The target is a DUF1877 family protein from Bacteroidota.

Target sequence: MSMIGILLRVTAIELEAFRTDSSLLIEKLNNEEEPNLIDIDKAWAGIIFLIDKQTIYDGPDSILFGRRVIDRKQDLGYGPAYYFIPDQVKESNERILRISEEELRNNYDAKAMMEAEVYPEIWEDEEAGFNYLLSFFKKVQSFYAKASSNNEAIITFLN

Starting binder sequence: SLEELEKEVKEFAKEFKKELKAGIKETKKDEEALEKFLKIKFERMVKKFEELKKKYPDVDEEDYDILFRNFNKDQNLLTRRMKNQ

Backbone model:
């Protein structure tokens, strides 16, 4: 049972359209060559742990799970899509642009992550686990930077 | 209030987890039955949060959505653990 993290950059106008008619989001996601979408695989829980040093629970300020729902009734695999508005994207970008590889490495703790059952529970090999998370964190950093510079929203969901 | 809403969500989570564990245990050998069961549970979760929204109209929409998001994520993680047993 794989839960894949998906992030999608959208304009504020597109976001409002999806909030009004969530079937339009499905249409956008069916585009195989959607350039504004990234797949961060199973890295979402581990990234949150390295940033916040928290277990699998995140608070209201998680950068990988949007704060408002598009359509609570729309199931995209593991629930509906959630979004960050452009101002929230800019705040998240400011937060993560300062995080160095060294800081992330210092926060990696294989024993703590396995004891906390951080999804998908593959963290015992520190070098492989850290390199996996680092590679996807860099993709997230670049994605937020692009969205922030374009004054865009970000839609997030688990597939 | 938000505190009252959080208490009700916590109590609902206890009931929901018991039902989820029992239903997964009963259906996990039949993938079609499991999918149908999980869809029913998702619909029940949506209905419950719609009811709670009407009961506590003074709570901000963002607080509702975060509670729903975290509830849904927790239930997905529990479902994975139950399927792996």
């Amino acid at each position: 049972m794989s839960m894949i993290g998906i992030l999608l950059r959208v304009t504020a106008i597109e976001l409002e359209a999806f909030r009004t008619d969530s079937s339009l989001l499905i249409e956008k996601l069916n585009n195989e060559e959607e350039p504004n979408l990234i797949d961060i695989d199973k890295a979402w829980a581990g990234i949150i742990f390295l940033i916040d040093k928290q277990t699998i629970y995140d608070g209201p300020d998680s950068i990988l799970f949007g704060r408002r729902v598009i359509d609570r009734k729309q199931d995209l695999g593991y629930g509906p899509a959630y979004y960050f508005i452009p101002d929230q994207v800019k705040e998240s970008n400011e937060r993560i642009l300062r995080i160095s590889e060294e800081e992330l490495r210092n926060n990696y703790d294989a024993k703590a992550m396995m004891e906390a059952e951080v999804y998908p529970e593959i963290w015992e090999d520190e070098e492989a686990g850290f390199n996996y998370l680092l590679s996807f964190f860099k993709k997230v950093q670049s994605f937020y930077a692009k969205a922030s510079s374009n004054n865009e929203a970000i839609i997030t969901f688990l597939n | 209030s938000l505190e009252e809403l959080e208490k009700e969500v916590k109590e609902f989570a206890k009931e929901f987890k018991k039902e989820l564990k029992a239903g997964i245990k009963e259906t996990k050998k039949d993938e079609e039955a499991l999918e149908k069961f999980l869809k029913i549970k998702f619909e029940r979760m949506v209905k419950k949060f719609e009811e709670l929204k009407k009961k506590y109209p003074d709570v901000d929409e963002e607080d509702y959505d975060i509670l729903f998001r975290n509830f849904n994520k927790d239930q997905n993680l529990l479902t994975r653990r139950m399927k792996n047993q």

All structures and outcomes described here are model predictions, and none has been tested by experiment.

Problem: How does the starting binder fare with F49M in helix 2 and N72A in helix 3?

Solution: It comes out far behind in the prediction. The binder's Phe49 only grazes target Arg72, and its Asn72 lightly brushes target Tyr78, Gly79, Pro80 and Tyr82. The mutant cannot be placed reliably, a loss these light contacts do not explain. The starting binder remains the current lead.

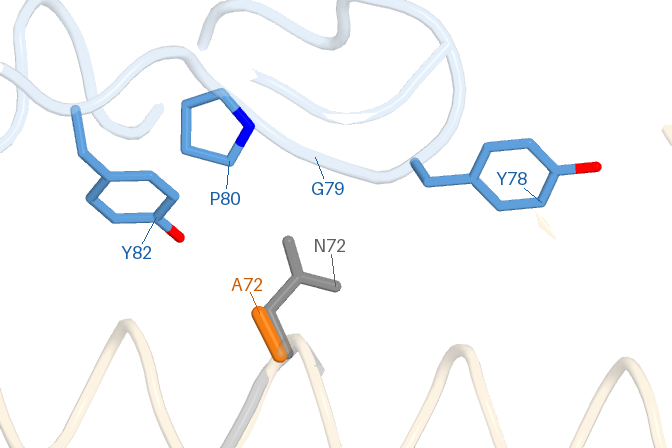
N72A near target Tyr78, Gly79, Pro80 and Tyr82, with the old side chain gray, the new one orange and the target blue. These views use one predicted model apiece and draw its polar contacts as dashes; only those that persist from model to model count as bonds in the text.

Problem: What happens with Y56H in a binder loop and K73I in helix 3?

Solution: The pair is computed to be favorable and becomes the current lead. Binder position 56 makes no lasting contact either way. Ile73 gives up lysine's salt bridge to target Asp58, keeps target Trp44 and Phe65, and adds target Ile56. A nonpolar side chain plausibly suits this hydrophobic patch, though the two mutations are not tested apart.

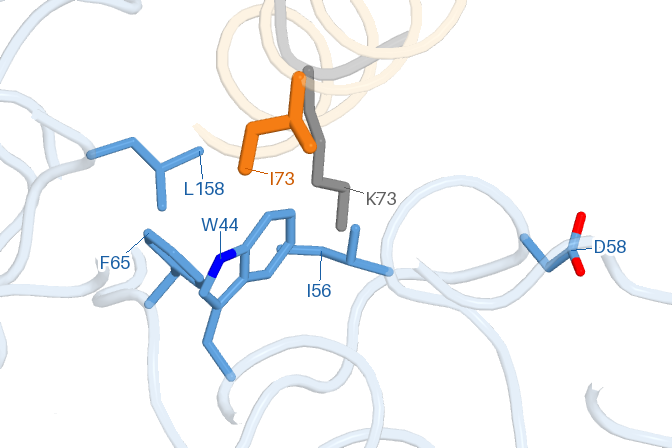
K73I with target Trp44, Ile56, Asp58 and Phe65.

Problem: What is the effect of K53E in helix 2 with Y64I in helix 3?

Solution: The design falls far behind in the prediction and is dropped. In the current lead, binder Lys53 sits near the like-charged target Arg72, against which binder Tyr64 rests. Reversing the charge should ease repulsion, yet no dependable complex emerges to show what goes amiss.

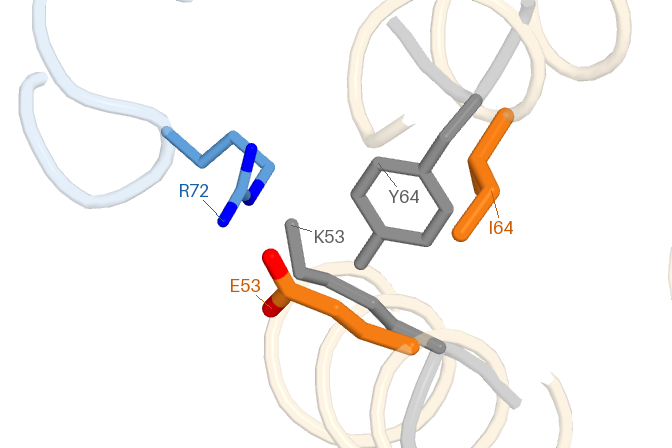
K53E and Y64I, laid onto the earlier design's pose beside target Arg72.

Problem: How do F42K in helix 2 and R80L in helix 3 compare with the current lead?

Solution: They come out about level and are not kept. Binder Lys42 trades packing against target Lys73, Asp75 and Pro80 for a salt bridge to Asp75. Binder Leu80 loses a hydrogen bond to the backbone of target Met1 but lies against target Met1, Ser2, Met3 and Tyr119. Gains and losses may cancel.

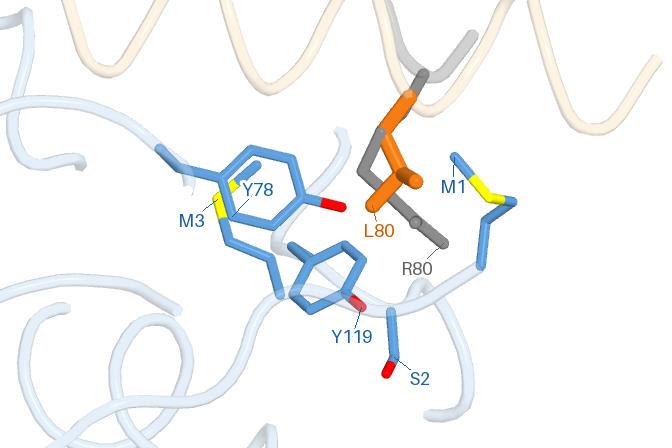
R80L with target Met1, Ser2, Met3 and Tyr119.

Problem: What follows from V46T in helix 2 and R69I in helix 3?

Solution: The result is computed to be strongly unfavorable. Binder Arg69 hydrogen-bonds to the backbone of target Pro60, Phe65 and Gly66. Isoleucine packs nearby, but its side chain cannot donate such bonds, a likely cost. Binder Thr46 also loses valine's contact with target Lys73.

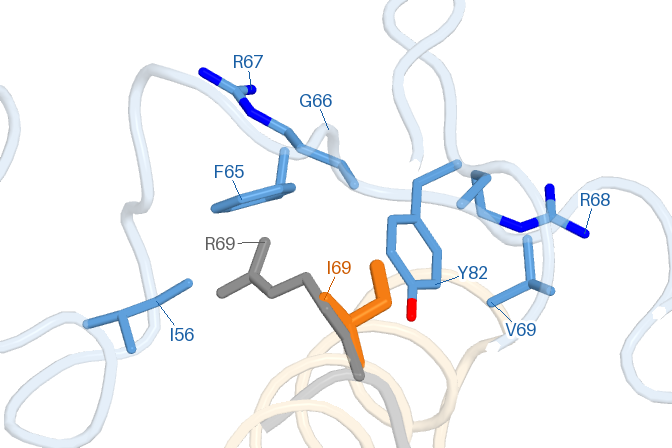
R69I with target Phe65, Gly66, Arg67, Val69 and Tyr82.

Problem: Where do the helix 3 neighbors D65E and I66W leave the design?

Solution: It comes out behind in the prediction. Binder Glu65 retains aspartate's salt bridges to target Arg68 and Arg72, while binder Trp66 keeps target Pro60 and Arg67 and adds Gly59. These contacts do not explain the decline, although binder Asn72 loses a hydrogen bond to the backbone of target Tyr78.

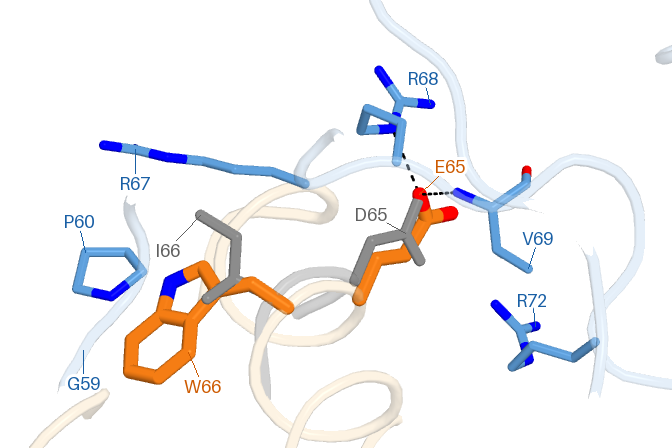
D65E and I66W with target Pro60, Arg67, Arg68 and Arg72.

Problem: What do E62F and R81Y, toward opposite ends of helix 3, do?

Solution: They put the design far behind in the prediction. Binder Glu62 lies against target Arg67 and Arg68, and binder Arg81 pairs with target Glu117. Aromatic rings remove a complementary charge at each site, which may be why the mutant finds no convincing placement.

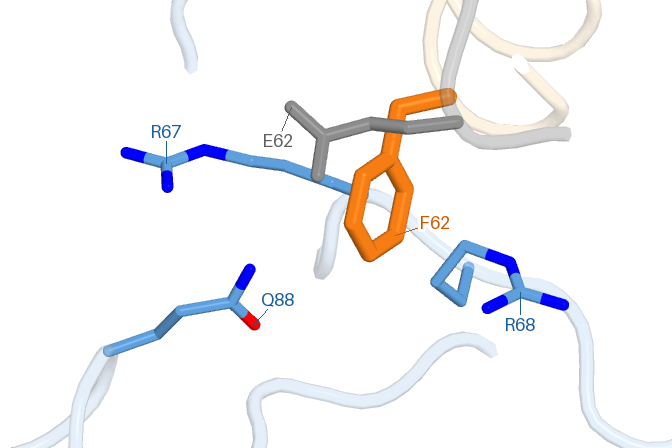
E62F, laid onto the earlier design's pose near target Arg67, Arg68 and Gln88.

Problem: How does E50D in helix 2 fare alongside F68K in helix 3?

Solution: This combination is computed to be highly unfavorable, and its docking is uncertain. In the current lead, binder Glu50 pairs with target Lys73, and binder Phe68 rests on target Arg72 and Pro80. Lysine would replace that ring with a positive charge beside an arginine, a plausible penalty.

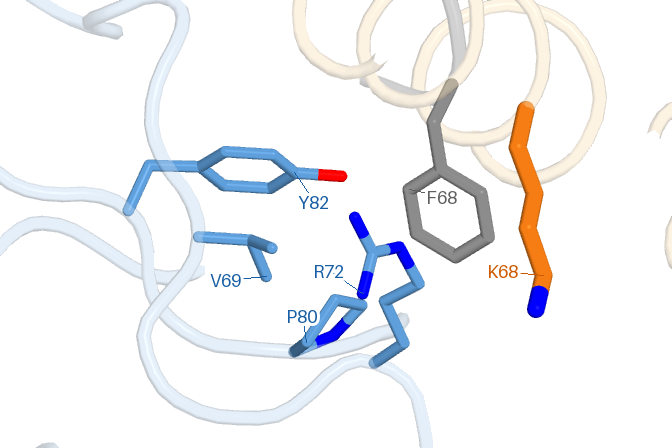
F68K with target Val69, Arg72, Pro80 and Tyr82.

Problem: What if helix 3 carries R69V and N72W?

Solution: The prediction places it far behind, without a reliable bound arrangement. Valine cannot reproduce binder Arg69's hydrogen bonds to the target backbone. Binder Asn72 bonds to target Tyr82 and the backbone of target Tyr78, in a space that may be too tight for tryptophan. Either mutation could be responsible.

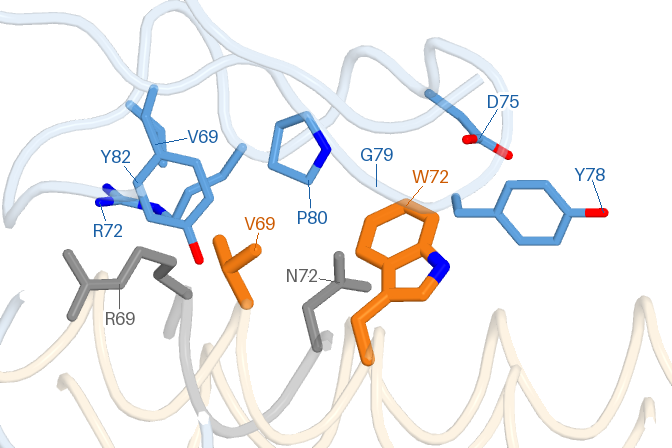
R69V and N72W with target Tyr78, Gly79, Pro80 and Tyr82.

Problem: What comes of Y64E and D65Y, which reverse the order of a ring and an acid in helix 3?

Solution: The swap is computed to be very unfavorable. Binder Glu64 forms a salt bridge with target Arg72, but binder Tyr65 lacks aspartate's bridges to target Arg68 and Arg72 and its bond to the backbone of target Val69. An acid next door apparently cannot substitute.

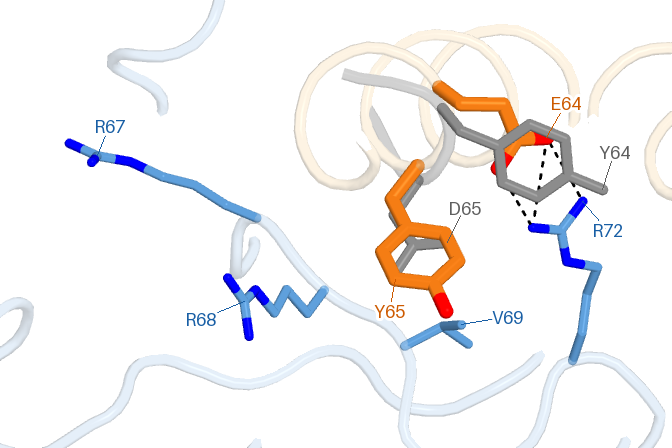
Y64E and D65Y with target Arg67, Arg68, Val69 and Arg72.

Problem: How does the binder respond to R69M and I73Q, a turn apart in helix 3?

Solution: It comes out far behind in the prediction. Binder Met69 still meets target Tyr82 but makes none of arginine's backbone bonds. Binder Gln73 keeps target Trp44 while losing Ile56 and Phe65. Polar anchoring and hydrophobic packing both diminish, and both may matter.

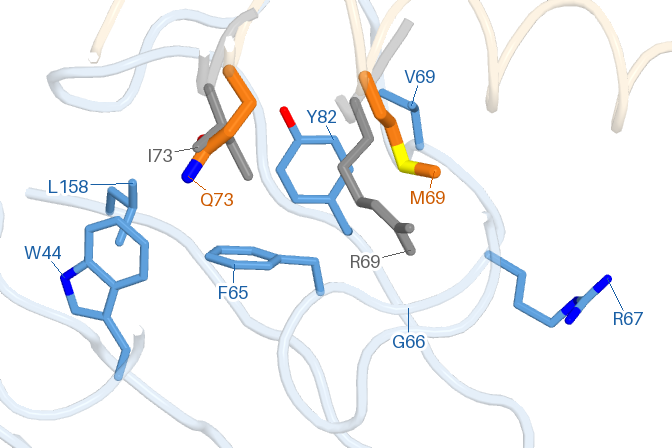
R69M and I73Q with target Trp44, Phe65, Gly66 and Tyr82.

Problem: What is the effect of L2K in helix 1 with R80W in helix 3?

Solution: The design comes out ahead in the prediction and becomes the current lead. Binder position 2 has no persistent target contact before or after. Binder Trp80 gives up arginine's bond to the backbone of target Met1, keeps packing against target Met1, Met3 and Tyr119, and extends to Pro120 and Glu121. Its broad ring, covering surface that leucine does not reach, is the likelier contributor, though it is not tested alone.

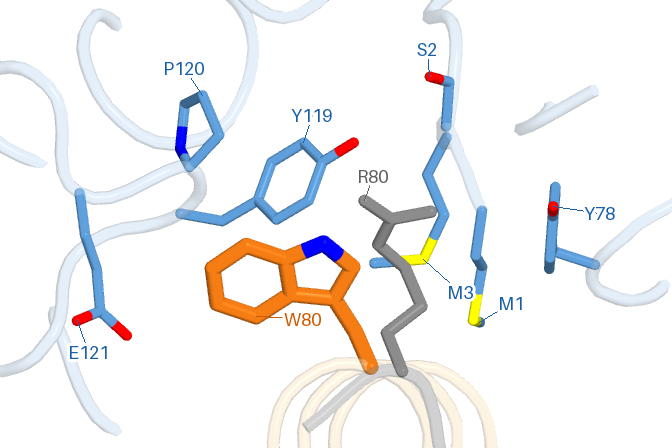
R80W with target Met1, Met3, Tyr119, Pro120 and Glu121.

Problem: What happens when helix 3 takes R69Q and R81D?

Solution: The pair is computed to be unfavorable. Binder Gln69 keeps the backbone bond to target Gly66 but loses those to Gly59, Pro60 and Phe65. Binder Asp81 forfeits the salt bridge to target Glu117 and sits near the like-charged target Glu121. Both changes plausibly contribute.

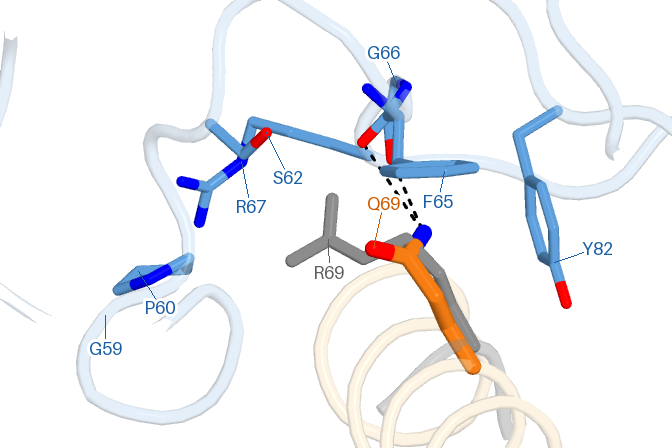
R69Q with target Gly59, Pro60, Phe65, Gly66 and Tyr82.

Problem: How does D65E fare when paired with R81A, also in helix 3?

Solution: The prediction puts it behind the current lead. Binder Glu65 still bonds to the backbone of target Val69, but here lacks the salt bridges to target Arg68 and Arg72. Binder Ala81 no longer holds target Glu117. Lost charge pairing at either site could account for the result.

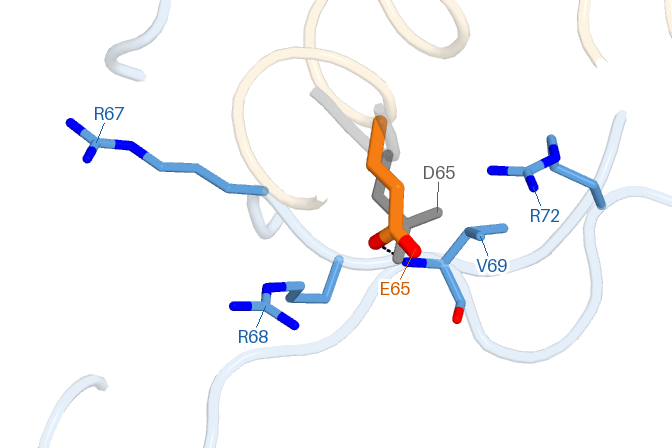
D65E with target Arg67, Arg68, Val69 and Arg72.

Problem: What results from shrinking one helix 3 residue with I66A and enlarging another with L77W?

Solution: Together they are computed to be unfavorable. Binder Ala66 still touches target Pro60 and Arg67, with less side chain to bury. Binder Trp77 keeps target Tyr57 and Tyr119 but exchanges Trp44 for Glu117. Poorer hydrophobic packing is a possible cause.

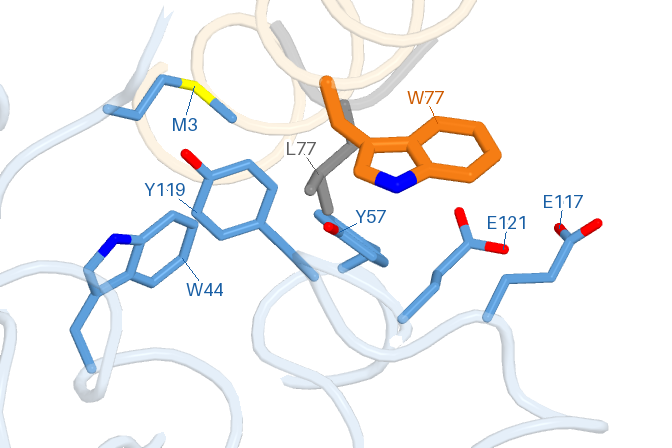
L77W with target Trp44, Tyr57, Glu117 and Tyr119.

Problem: What do S1G at the binder's N-terminus and E50D in helix 2 change?

Solution: The prediction is about even, so the current lead stays. Binder position 1 makes no steady contact, and binder Asp50 pairs with target Arg72 instead of Lys73. This tolerance suggests that F68K drives the earlier loss with E50D, although the background differs.

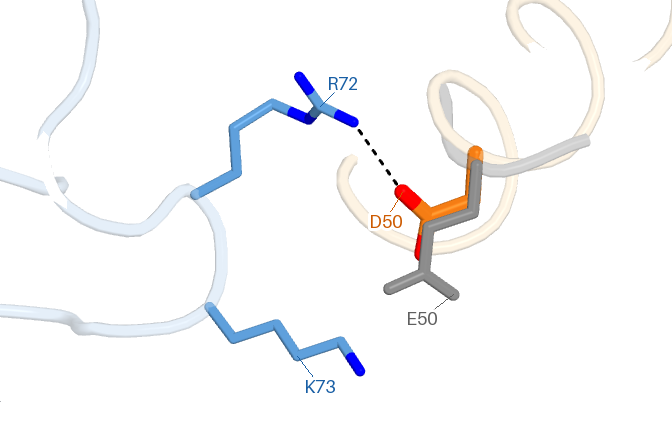
E50D with target Arg72 and Lys73.

Problem: How does S1G fare with F16Y in helix 1?

Solution: The pair is computed to be roughly neutral and is not kept. Neither binder position engages the target consistently, before or after, which fits the unchanged outcome.

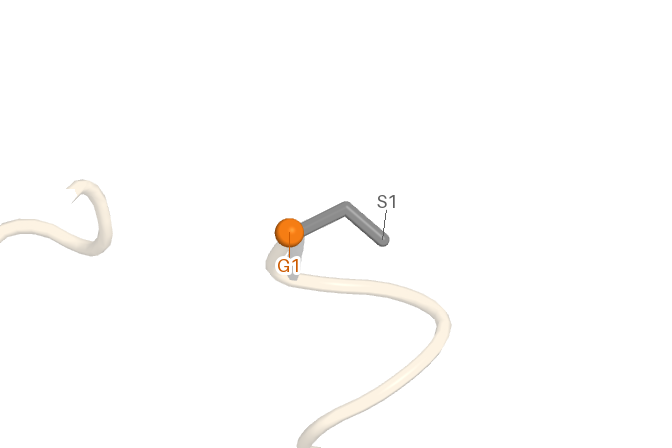
S1G, with no target residue near enough to draw.

Problem: What follows from F42Y and V46M, a turn apart in helix 2?

Solution: The design comes out behind in the prediction. Binder Tyr42 bonds to the backbone of target Arg72 and meets target Gly79 and Pro80, but leaves Lys73 and Asp75. Binder Met46 lies against target Arg72 and Lys73. The larger side chains may shift the fit, since binder Glu61 loses its bridge to target Arg72 and binder Arg69 its bond to target Gly59.

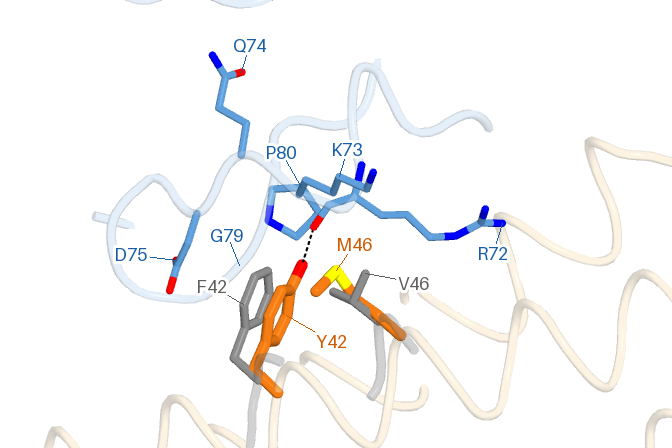
F42Y and V46M with target Arg72, Lys73, Asp75 and Pro80.

The best design overall carries L2K, Y56H, K73I and R80W. It comes out ahead of the starting binder in the prediction, with a confidently modelled interface.

Final binder sequence: SKEELEKEVKEFAKEFKKELKAGIKETKKDEEALEKFLKIKFERMVKKFEELKKKHPDVDEEDYDILFRNFNIDQNLLTWRMKNQ

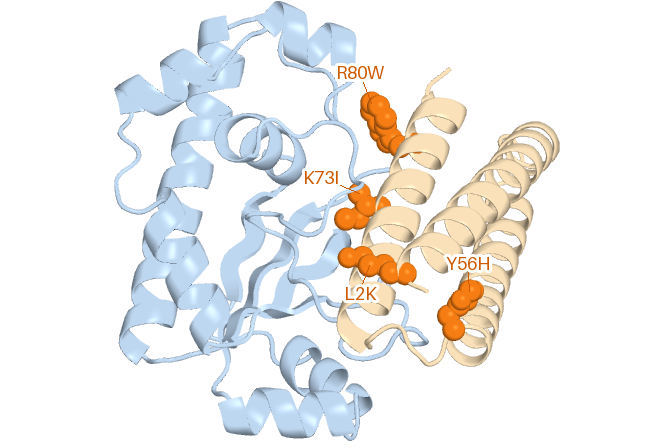
The whole final complex, with the target pale blue, the binder pale orange and side chains that differ from the start as orange spheres.

The predictions favor an interface carried by the binder's helix 3. Arg69 hydrogen-bonds to the backbone of a target loop, and every design replacing it falls behind. The binder's acidic Glu61, Glu62 and Asp65 complement the target's Arg67, Arg68 and Arg72, while binder Arg81 pairs with target Glu117 and the small, polar binder Asn72 bonds to target Tyr82.

Nonpolar side chains are favored elsewhere: binder Ile73 and Leu77 among the target's aromatic residues, Ile66 against target Pro60, a broad Trp80 across target Met1, Met3 and Tyr119, and Phe68 and helix 2's Phe42 against target Pro80. The predictions argue against removing the matched charges, putting a positive charge at binder position 68, or adding bulk indiscriminately. Because the mutations come in pairs, each of these single-position preferences remains an inference.